Editing a nanobody against a Roadblock/LAMTOR2 domain protein

An arginine on a loop, with acidic residues on either side, stands out in this site on a Roadblock/LAMTOR2 domain-containing protein from Halobacteria. The site also takes in strands and a helical stretch. All structures and binding outcomes here are computed predictions, and none is measured.

Target: MSSSELLEFLEETAGKYHRGTVRYDGANTDVLYLRDDLREELMLSQIDQMLTRLRPEASSKEERSFPFGDLHTTVRAFDEAIILHFPIGHDRGVVVSLASETAQNLNTFIGECTRRIQG

Starting nanobody (VHH): DVQLQESGGGSVQAGGSLTLSCTASGLTFSNSLMGWYRQAPGKERELIATILTNGQTSYKDSVQGRFIITRDNTGDNTKSTVTLQMNRLKPEDTAVYYCNTYQFGTSQSTWGQGTRVTVSS

A model of the two together, with the target as the first chain:
Amino acid sequence: MSSSELLEFLEETAGKYHRGTVRYDGANTDVLYLRDDLREELMLSQIDQMLTRLRPEASSKEERSFPFGDLHTTVRAFDEAIILHFPIGHDRGVVVSLASETAQNLNTFIGECTRRIQG
Amino acid sequence: DVQLQESGGGSVQAGGSLTLSCTASGLTFSNSLMGWYRQAPGKERELIATILTNGQTSYKDSVQGRFIITRDNTGDNTKSTVTLQMNRLKPEDTAVYYCNTYQFGTSQSTWGQGTRVTVSS
Repeated sequence: MSSSELLEFLEETAGKYHRGTVRYDGANTDVLYLRDDLREELMLSQIDQMLTRLRPEASSKEERSFPFGDLHTTVRAFDEAIILHFPIGHDRGVVVSLASETAQNLNTFIGECTRRIQG
Repeated sequence: DVQLQESGGGSVQAGGSLTLSCTASGLTFSNSLMGWYRQAPGKERELIATILTNGQTSYKDSVQGRFIITRDNTGDNTKSTVTLQMNRLKPEDTAVYYCNTYQFGTSQSTWGQGTRVTVSS
């Protein structure tokens, strides 16, 4: 499972909607791809803060005990971005950021649910 | 702490070339983004070229095809030298060029003192 295979897949399937991909292993952070518009200093700081908060969730054993099989991915949907988090081992994982356009059908469904919940 | 040492710059006539260099030391094993911003008189500072530890580059449209950024990592990524080759320079490239390093993980952003580039017609 090489980083280049993942990056090729993301380029082919998401293209310009691929915002970034990061692999972490303990304290080491390996930014594999970062879209041009996200390379400004303020945005980098916000990305780094997000990564720091995601890492504790990757170590939760309680979610892995649910009767749904192994937890392999979490999804966070924001107005402008979808964040996919793939924990792949103890203190190891991959985070992929996509533009929200990549999940149009899911985002529409979530929005209808949200409207009925808040409404 | 990350430390930067800048070199290069100076004056050149339009159509000429210059090379800027920036060496960062004190980096961690985590990835970093290095590159240059520039600030022309009376204008806001703008990001013009960047390069990640893994060699992935990005350029602002106004310099794409004319500027080339390269990076050489040593000391198991704790020291990096980036070079900005500036070709076919135009008077509008006149600015102070600032090397910047952002270190992922520590969130440390470090700036160079600035290098003046003057392109005369």

Numbering is sequential along each chain, with no antibody scheme. Each round edits the incumbent, the best nanobody so far, and is judged against it.

Round 1. Q: Can I order S58L without worrying about losing binding? A: No, predicted binding drops sharply. Ser58 in CDR2 hydrogen-bonds to the target's Asp36 and rests against both it and Arg39. With leucine, no reliable complex emerges. A larger side chain with no hydroxyl probably suits this charged spot poorly. The starting design remains the incumbent.

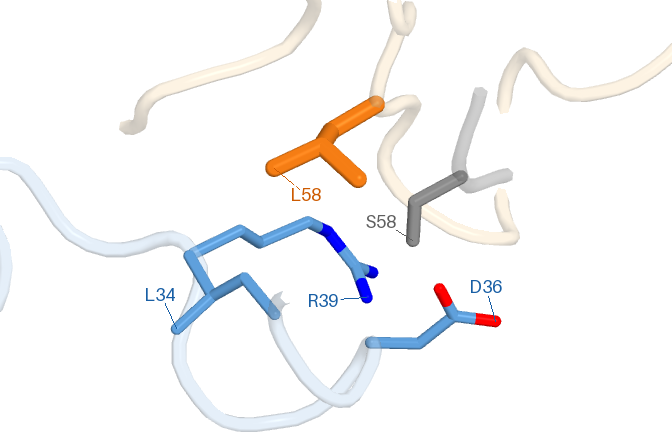
S58L beside the target's Leu34, Asp36 and Arg39, with the old side chain gray, the new one orange and target residues blue. These views use one predicted model apiece and draw its polar contacts as dashes; the text follows the consensus of the predictions, so the two can differ.

Round 2. Q: Would L33F be a gain or a loss for binding? A: A predicted gain, and it is carried forward. Leu33 in CDR1 lies against the target's Arg39 and Leu44, and phenylalanine also reaches Leu34. Nearby, the binder's Asn31 trades contact with the target's Asp30 for Ala27 and Asn28, while its Ser30 leaves the target's Thr29. The extra nonpolar contact may help, as may the shifted loop.

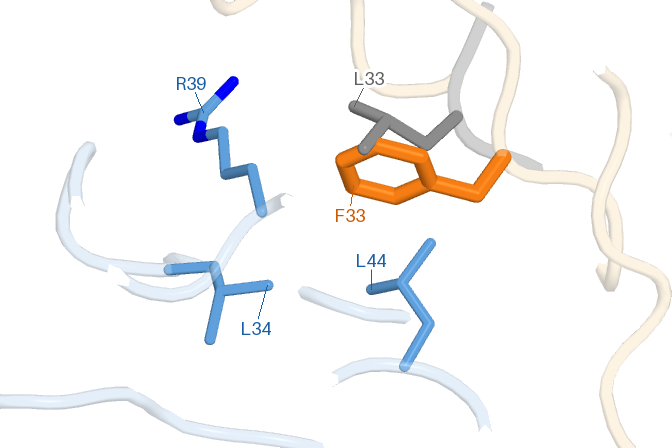
L33F with the target's Leu34, Arg39 and Leu44.

Round 3. Q: Will T50I/N100D let the binder engage the target more strongly? A: No, far less strongly in the prediction, so both are dropped. Thr50 in CDR2 hydrogen-bonds to the target's Arg39, and Asn100 in CDR3 grazes its Glu41. The variant has no dependable placement. Isoleucine cannot make that bond and aspartate may repel the glutamate, so either could be responsible.

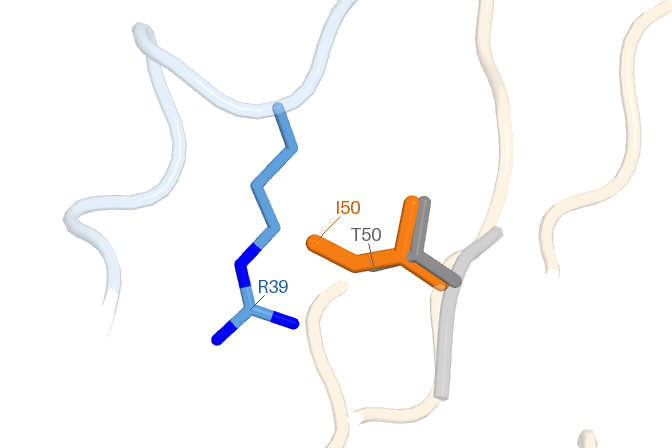
T50I near the target's Arg39, with the variant laid onto the earlier design's pose.

Round 4. Q: Does F33L/G105R/S107D weaken or strengthen the binder's grip? A: It greatly weakens the predicted grip and is discarded. In CDR3, the Gly105 backbone and Ser107 both hydrogen-bond to the target's Asp48. The variant finds no convincing fit. Leu33 already sat well in the starting design, so suspicion falls on arginine's bulk or on a new negative charge facing Asp48.

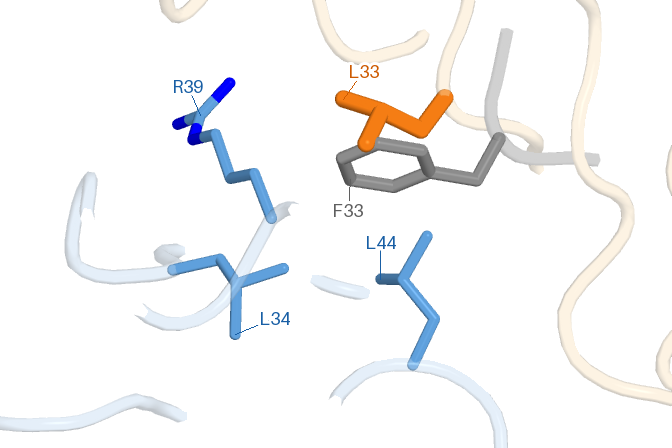
F33L with the target's Leu34, Arg39 and Leu44.

Round 5. Q: Would F33L/T57A/S109V bind any differently from the incumbent? A: Yes, more weakly by prediction, so the incumbent stays. Leu33 gives up the target's Leu34. Val109 in CDR3 still touches the target's Glu41 but lacks serine's hydrogen bond to it, and CDR2 position 57 is peripheral with either residue. Undoing the round 2 gain could be explanation enough, though the missing bond may contribute.

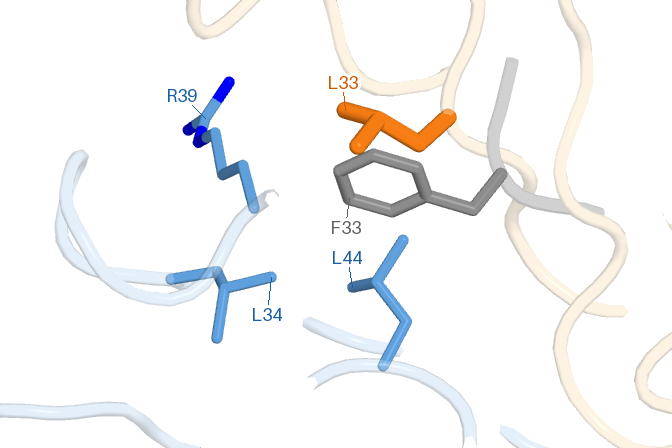
F33L among the target's Leu34, Arg39 and Leu44.

Round 6. Q: Is binding preserved, improved or reduced following L52A/S107G? A: Reduced, the model predicts, and neither edit is kept. Leu52 in CDR2 sits against the target's Val31 and Arg39, where alanine makes no lasting contact. Gly107 loses serine's bond to the target's Asp48, and the binder's Asn54 loses its bond to the target's Leu32 backbone. Both trimmed side chains plausibly matter.

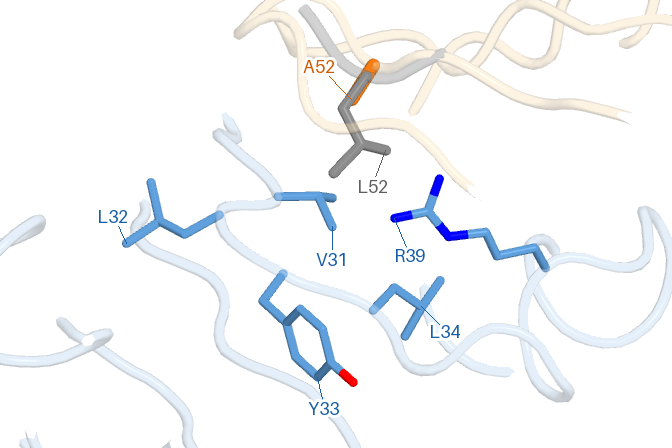
L52A with the target's Val31, Leu32, Tyr33, Leu34 and Arg39.

Round 7. Q: Can I order N54G without worrying about losing binding? A: No, predicted binding falls, and Asn54 stays. This CDR2 asparagine hydrogen-bonds to the backbone of the target's Leu32, while glycine holds no steady contact. The binder's Gln56 also lets go of Leu32 and bonds to the target's Arg39. The amide probably helps fasten the loop to the strand.

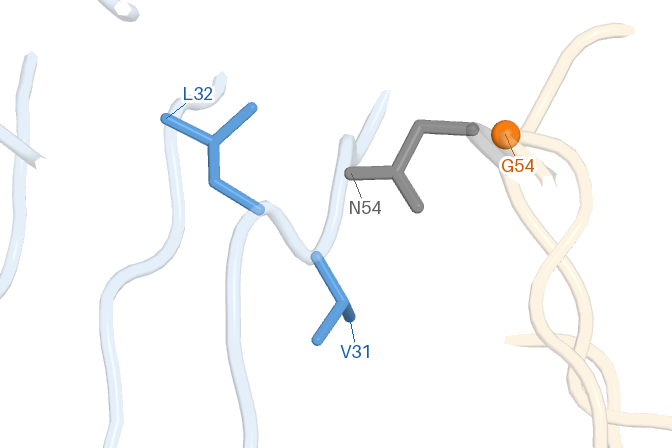
N54G next to the target's Val31 and Leu32.

Round 8. Q: Would Y102A/Q103Y be a gain or a loss? A: A large predicted loss, so it is set aside. Tyr102 in CDR3 lies along the target's helix at Leu44, Ser45 and Asp48, and hydrogen-bonds to Asp48, which the binder's Gln103 only brushes. No trustworthy complex results. Removing the Tyr102 ring seems the likelier cause, but the edits are not tested apart.

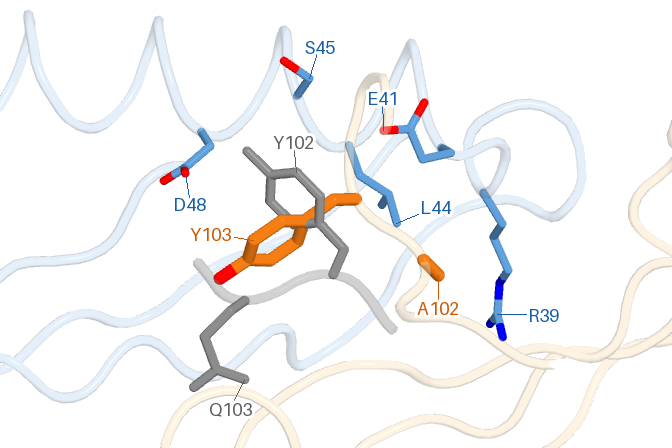
Y102A/Q103Y laid onto the earlier design's pose, with the target's Arg39, Glu41, Leu44, Ser45 and Asp48.

Round 9. Q: Will F33Q/T50I/N54I let the binder engage more strongly? A: No, predicted engagement is much weaker, and the incumbent stands. Glutamine puts a polar group where Phe33 meets the target's Leu34 and Leu44. The isoleucines cannot supply the side-chain bonds to the target's Arg39 and Leu32 backbone. The model cannot place this variant confidently, and any of these mismatches could be why.

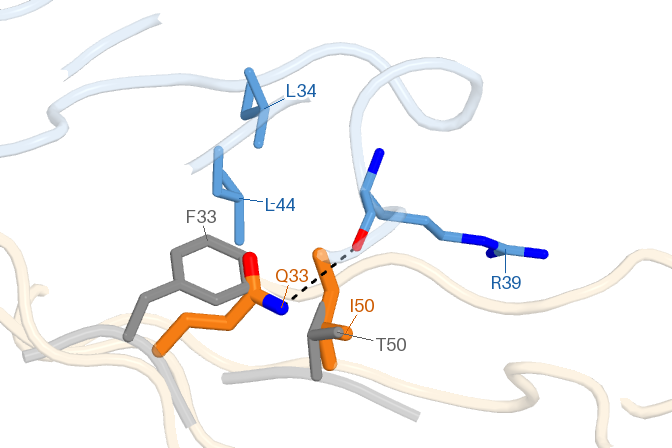
F33Q and T50I with the target's Leu34, Arg39 and Leu44.

Round 10. Q: Does N100A/S107Y/S109H weaken or strengthen the grip? A: It weakens the predicted grip severely and is not kept. Tyr107 bonds to the target's Asp48 through its backbone and reaches Gln49 and Thr52. However, Ala100 loses its faint contact with the target's Glu41, and both His109 and the binder's framework Tyr37 go without the former hydrogen bonds to that residue. The wider reach apparently cannot offset the disturbance around Glu41.

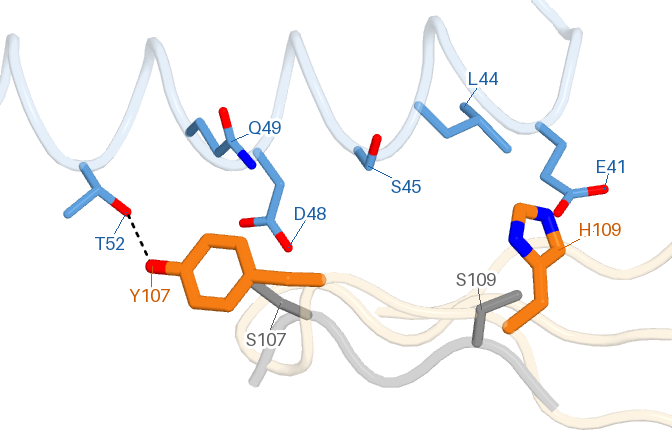
S107Y and S109H with the target's Glu41, Leu44, Ser45, Asp48, Gln49 and Thr52.

Round 11. Q: Would Y102A/S109Y bind any differently from the incumbent? A: Yes, far more weakly in the model, so it is dropped. The edits remove the ring lying on the target's helix and replace the small serine bonded to its Glu41 with a bulky residue. No credible arrangement emerges. This second collapse with Y102A points toward Tyr102, though again a partner edit could share the blame.

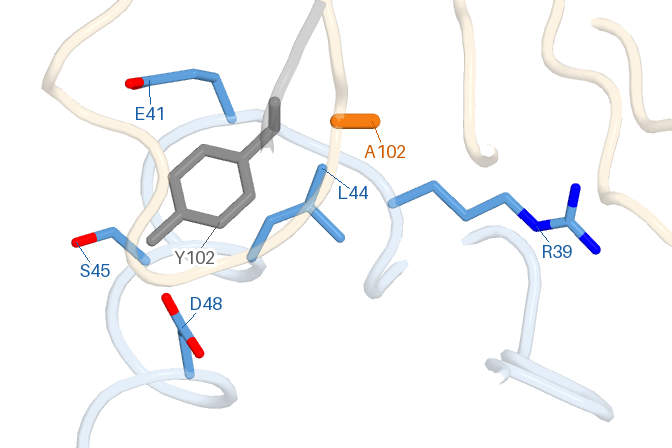
Y102A laid onto the earlier design's pose, with the target's Arg39, Glu41, Leu44, Ser45 and Asp48.

Round 12. Q: Is binding preserved, improved or reduced following T50S/Q56N? A: Improved, by prediction, making this the new incumbent. Ser50 retains the hydrogen bond to the target's Arg39 with less packing. In CDR2, Gln56 bonds to the target's Leu32 backbone and touches Tyr33, whereas the shorter Asn56 bonds to Arg39. The binder's Phe33 slips off the target's Leu34. Another polar partner for the arginine may explain the gain, but neither edit is isolated.

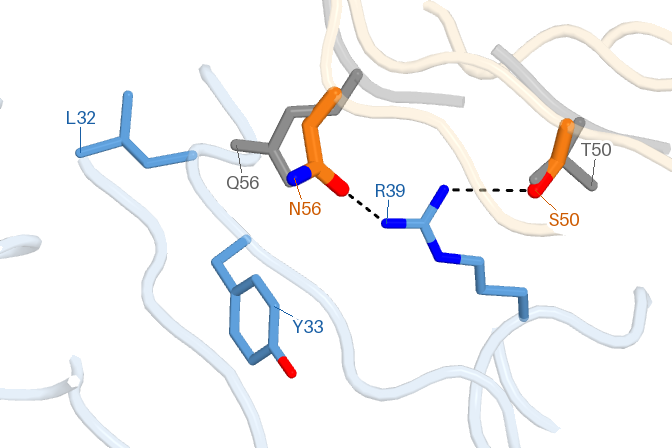
Q56N and T50S with the target's Leu32, Tyr33 and Arg39.

Round 13. Q: Can I order N31S/F33L/S50T without worrying about losing binding? A: Yes, predicted binding improves, and all three edits carry forward. In CDR1, Ser31 keeps asparagine's backbone pairing with the target's Thr29, leaves Ala27 and Asn28, and adds hydrogen bonds to Asp30 and the Val31 backbone. The restored Leu33 and Thr50 keep their predecessors' contacts, and the binder's Asn56 adds a backbone bond to the target's Arg39. A closer fit of serine to the strand is a plausible cause, though the gain belongs to the set.

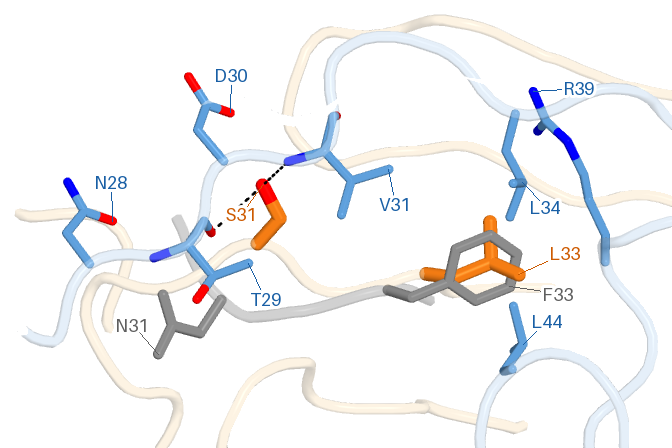
N31S and F33L with the target's Asn28, Thr29, Asp30, Val31, Leu34, Arg39 and Leu44.

Round 14. Q: Would F104Y be a gain or a loss? A: A predicted loss, so Phe104 stays. This CDR3 ring nestles against the target's Thr29, Val31 and Leu44. Tyrosine keeps only Val31 and picks up Asp48, while the binder's framework Trp111 parts from the target's Glu41. The hydroxyl probably displaces the ring from a largely nonpolar patch.

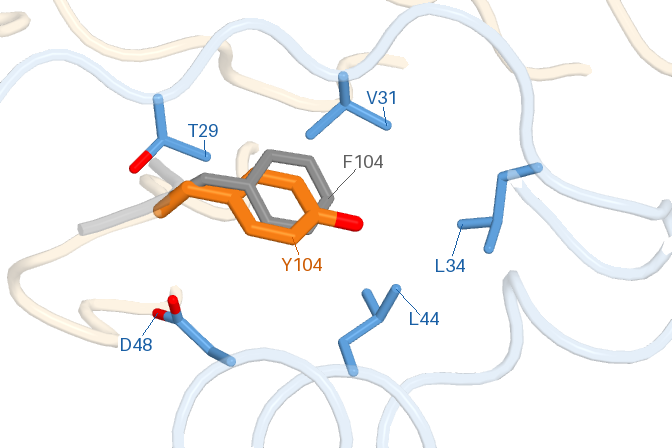
F104Y with the target's Thr29, Val31, Leu34, Leu44 and Asp48.

Round 15. Q: Will L33W/S58K let the binder engage more strongly? A: No, far less strongly, the model predicts, and both are discarded. The variant has no reliable binding position. Tryptophan may overfill the space by the target's Arg39 and Leu44. Lysine could in principle pair with the target's Asp36, but it is much longer than serine and brings positive charge near Arg39.

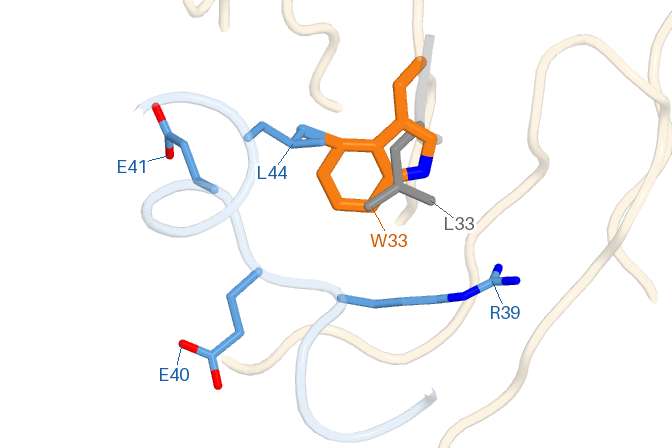
L33W with the target's Arg39, Glu40, Glu41 and Leu44.

Round 16. Q: Does F29P weaken or strengthen the grip? A: Neither, as the predicted grip is essentially unchanged and the incumbent stays. Phenylalanine and proline at this CDR1 position both just skim the target's Asn28, so the side chain seems to contribute little to the interface.

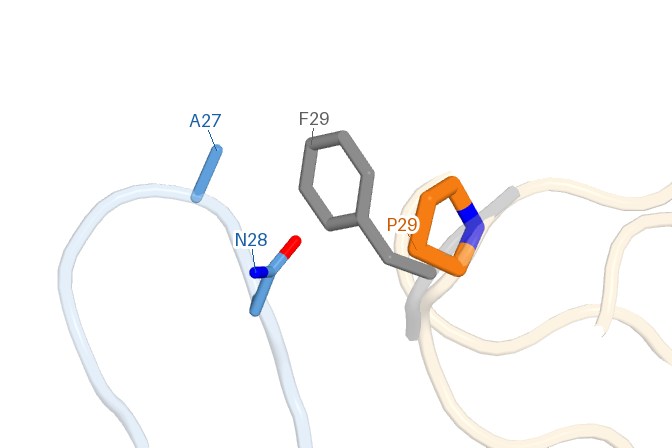
F29P near the target's Ala27 and Asn28.

The best design overall comes from round 13. It differs from the start only by N31S/Q56N, and its predicted binding is far better, with a confidently modelled interface.

Final nanobody: DVQLQESGGGSVQAGGSLTLSCTASGLTFSSSLMGWYRQAPGKERELIATILTNGNTSYKDSVQGRFIITRDNTGDNTKSTVTLQMNRLKPEDTAVYYCNTYQFGTSQSTWGQGTRVTVSS

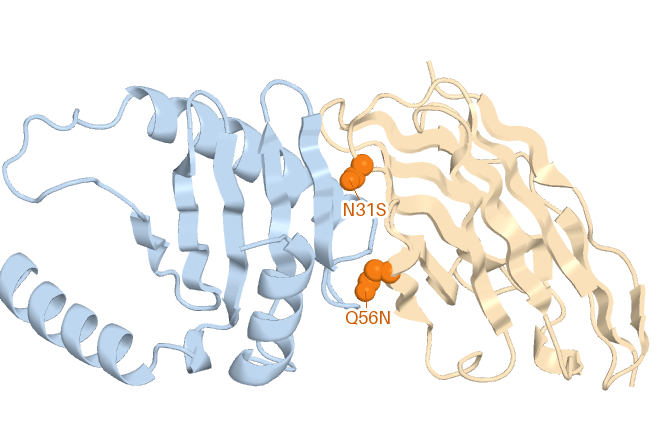
The whole final complex, with the target pale blue, the binder pale orange and the side chains that differ from the start as orange spheres.

Around the target's Arg39 and Asp36, the predictions favor compact polar binder residues: threonine or serine at 50, asparagine at 56 and serine at 58. Along the target's strand, they favor the binder's Ser31 and Asn54 for backbone hydrogen bonds, with Leu52 covering the target's Val31. Near the target's Leu44, they favor nonpolar side chains, namely phenylalanine at binder position 104 and leucine or phenylalanine at 33, depending on the accompanying edits. On the helix, they favor keeping the binder's Tyr102, Gly105 and Ser107 for Asp48 and its Ser109 for Glu41, although that evidence comes from combined edits.

The clearest things to avoid in the binder are leucine at 58, glycine at 54 and tyrosine at 104, each predicted to weaken binding on its own. The combined edits also argue against removing Tyr102, putting isoleucine at 50, or bringing bulk or like charges up to the target's charged side chains.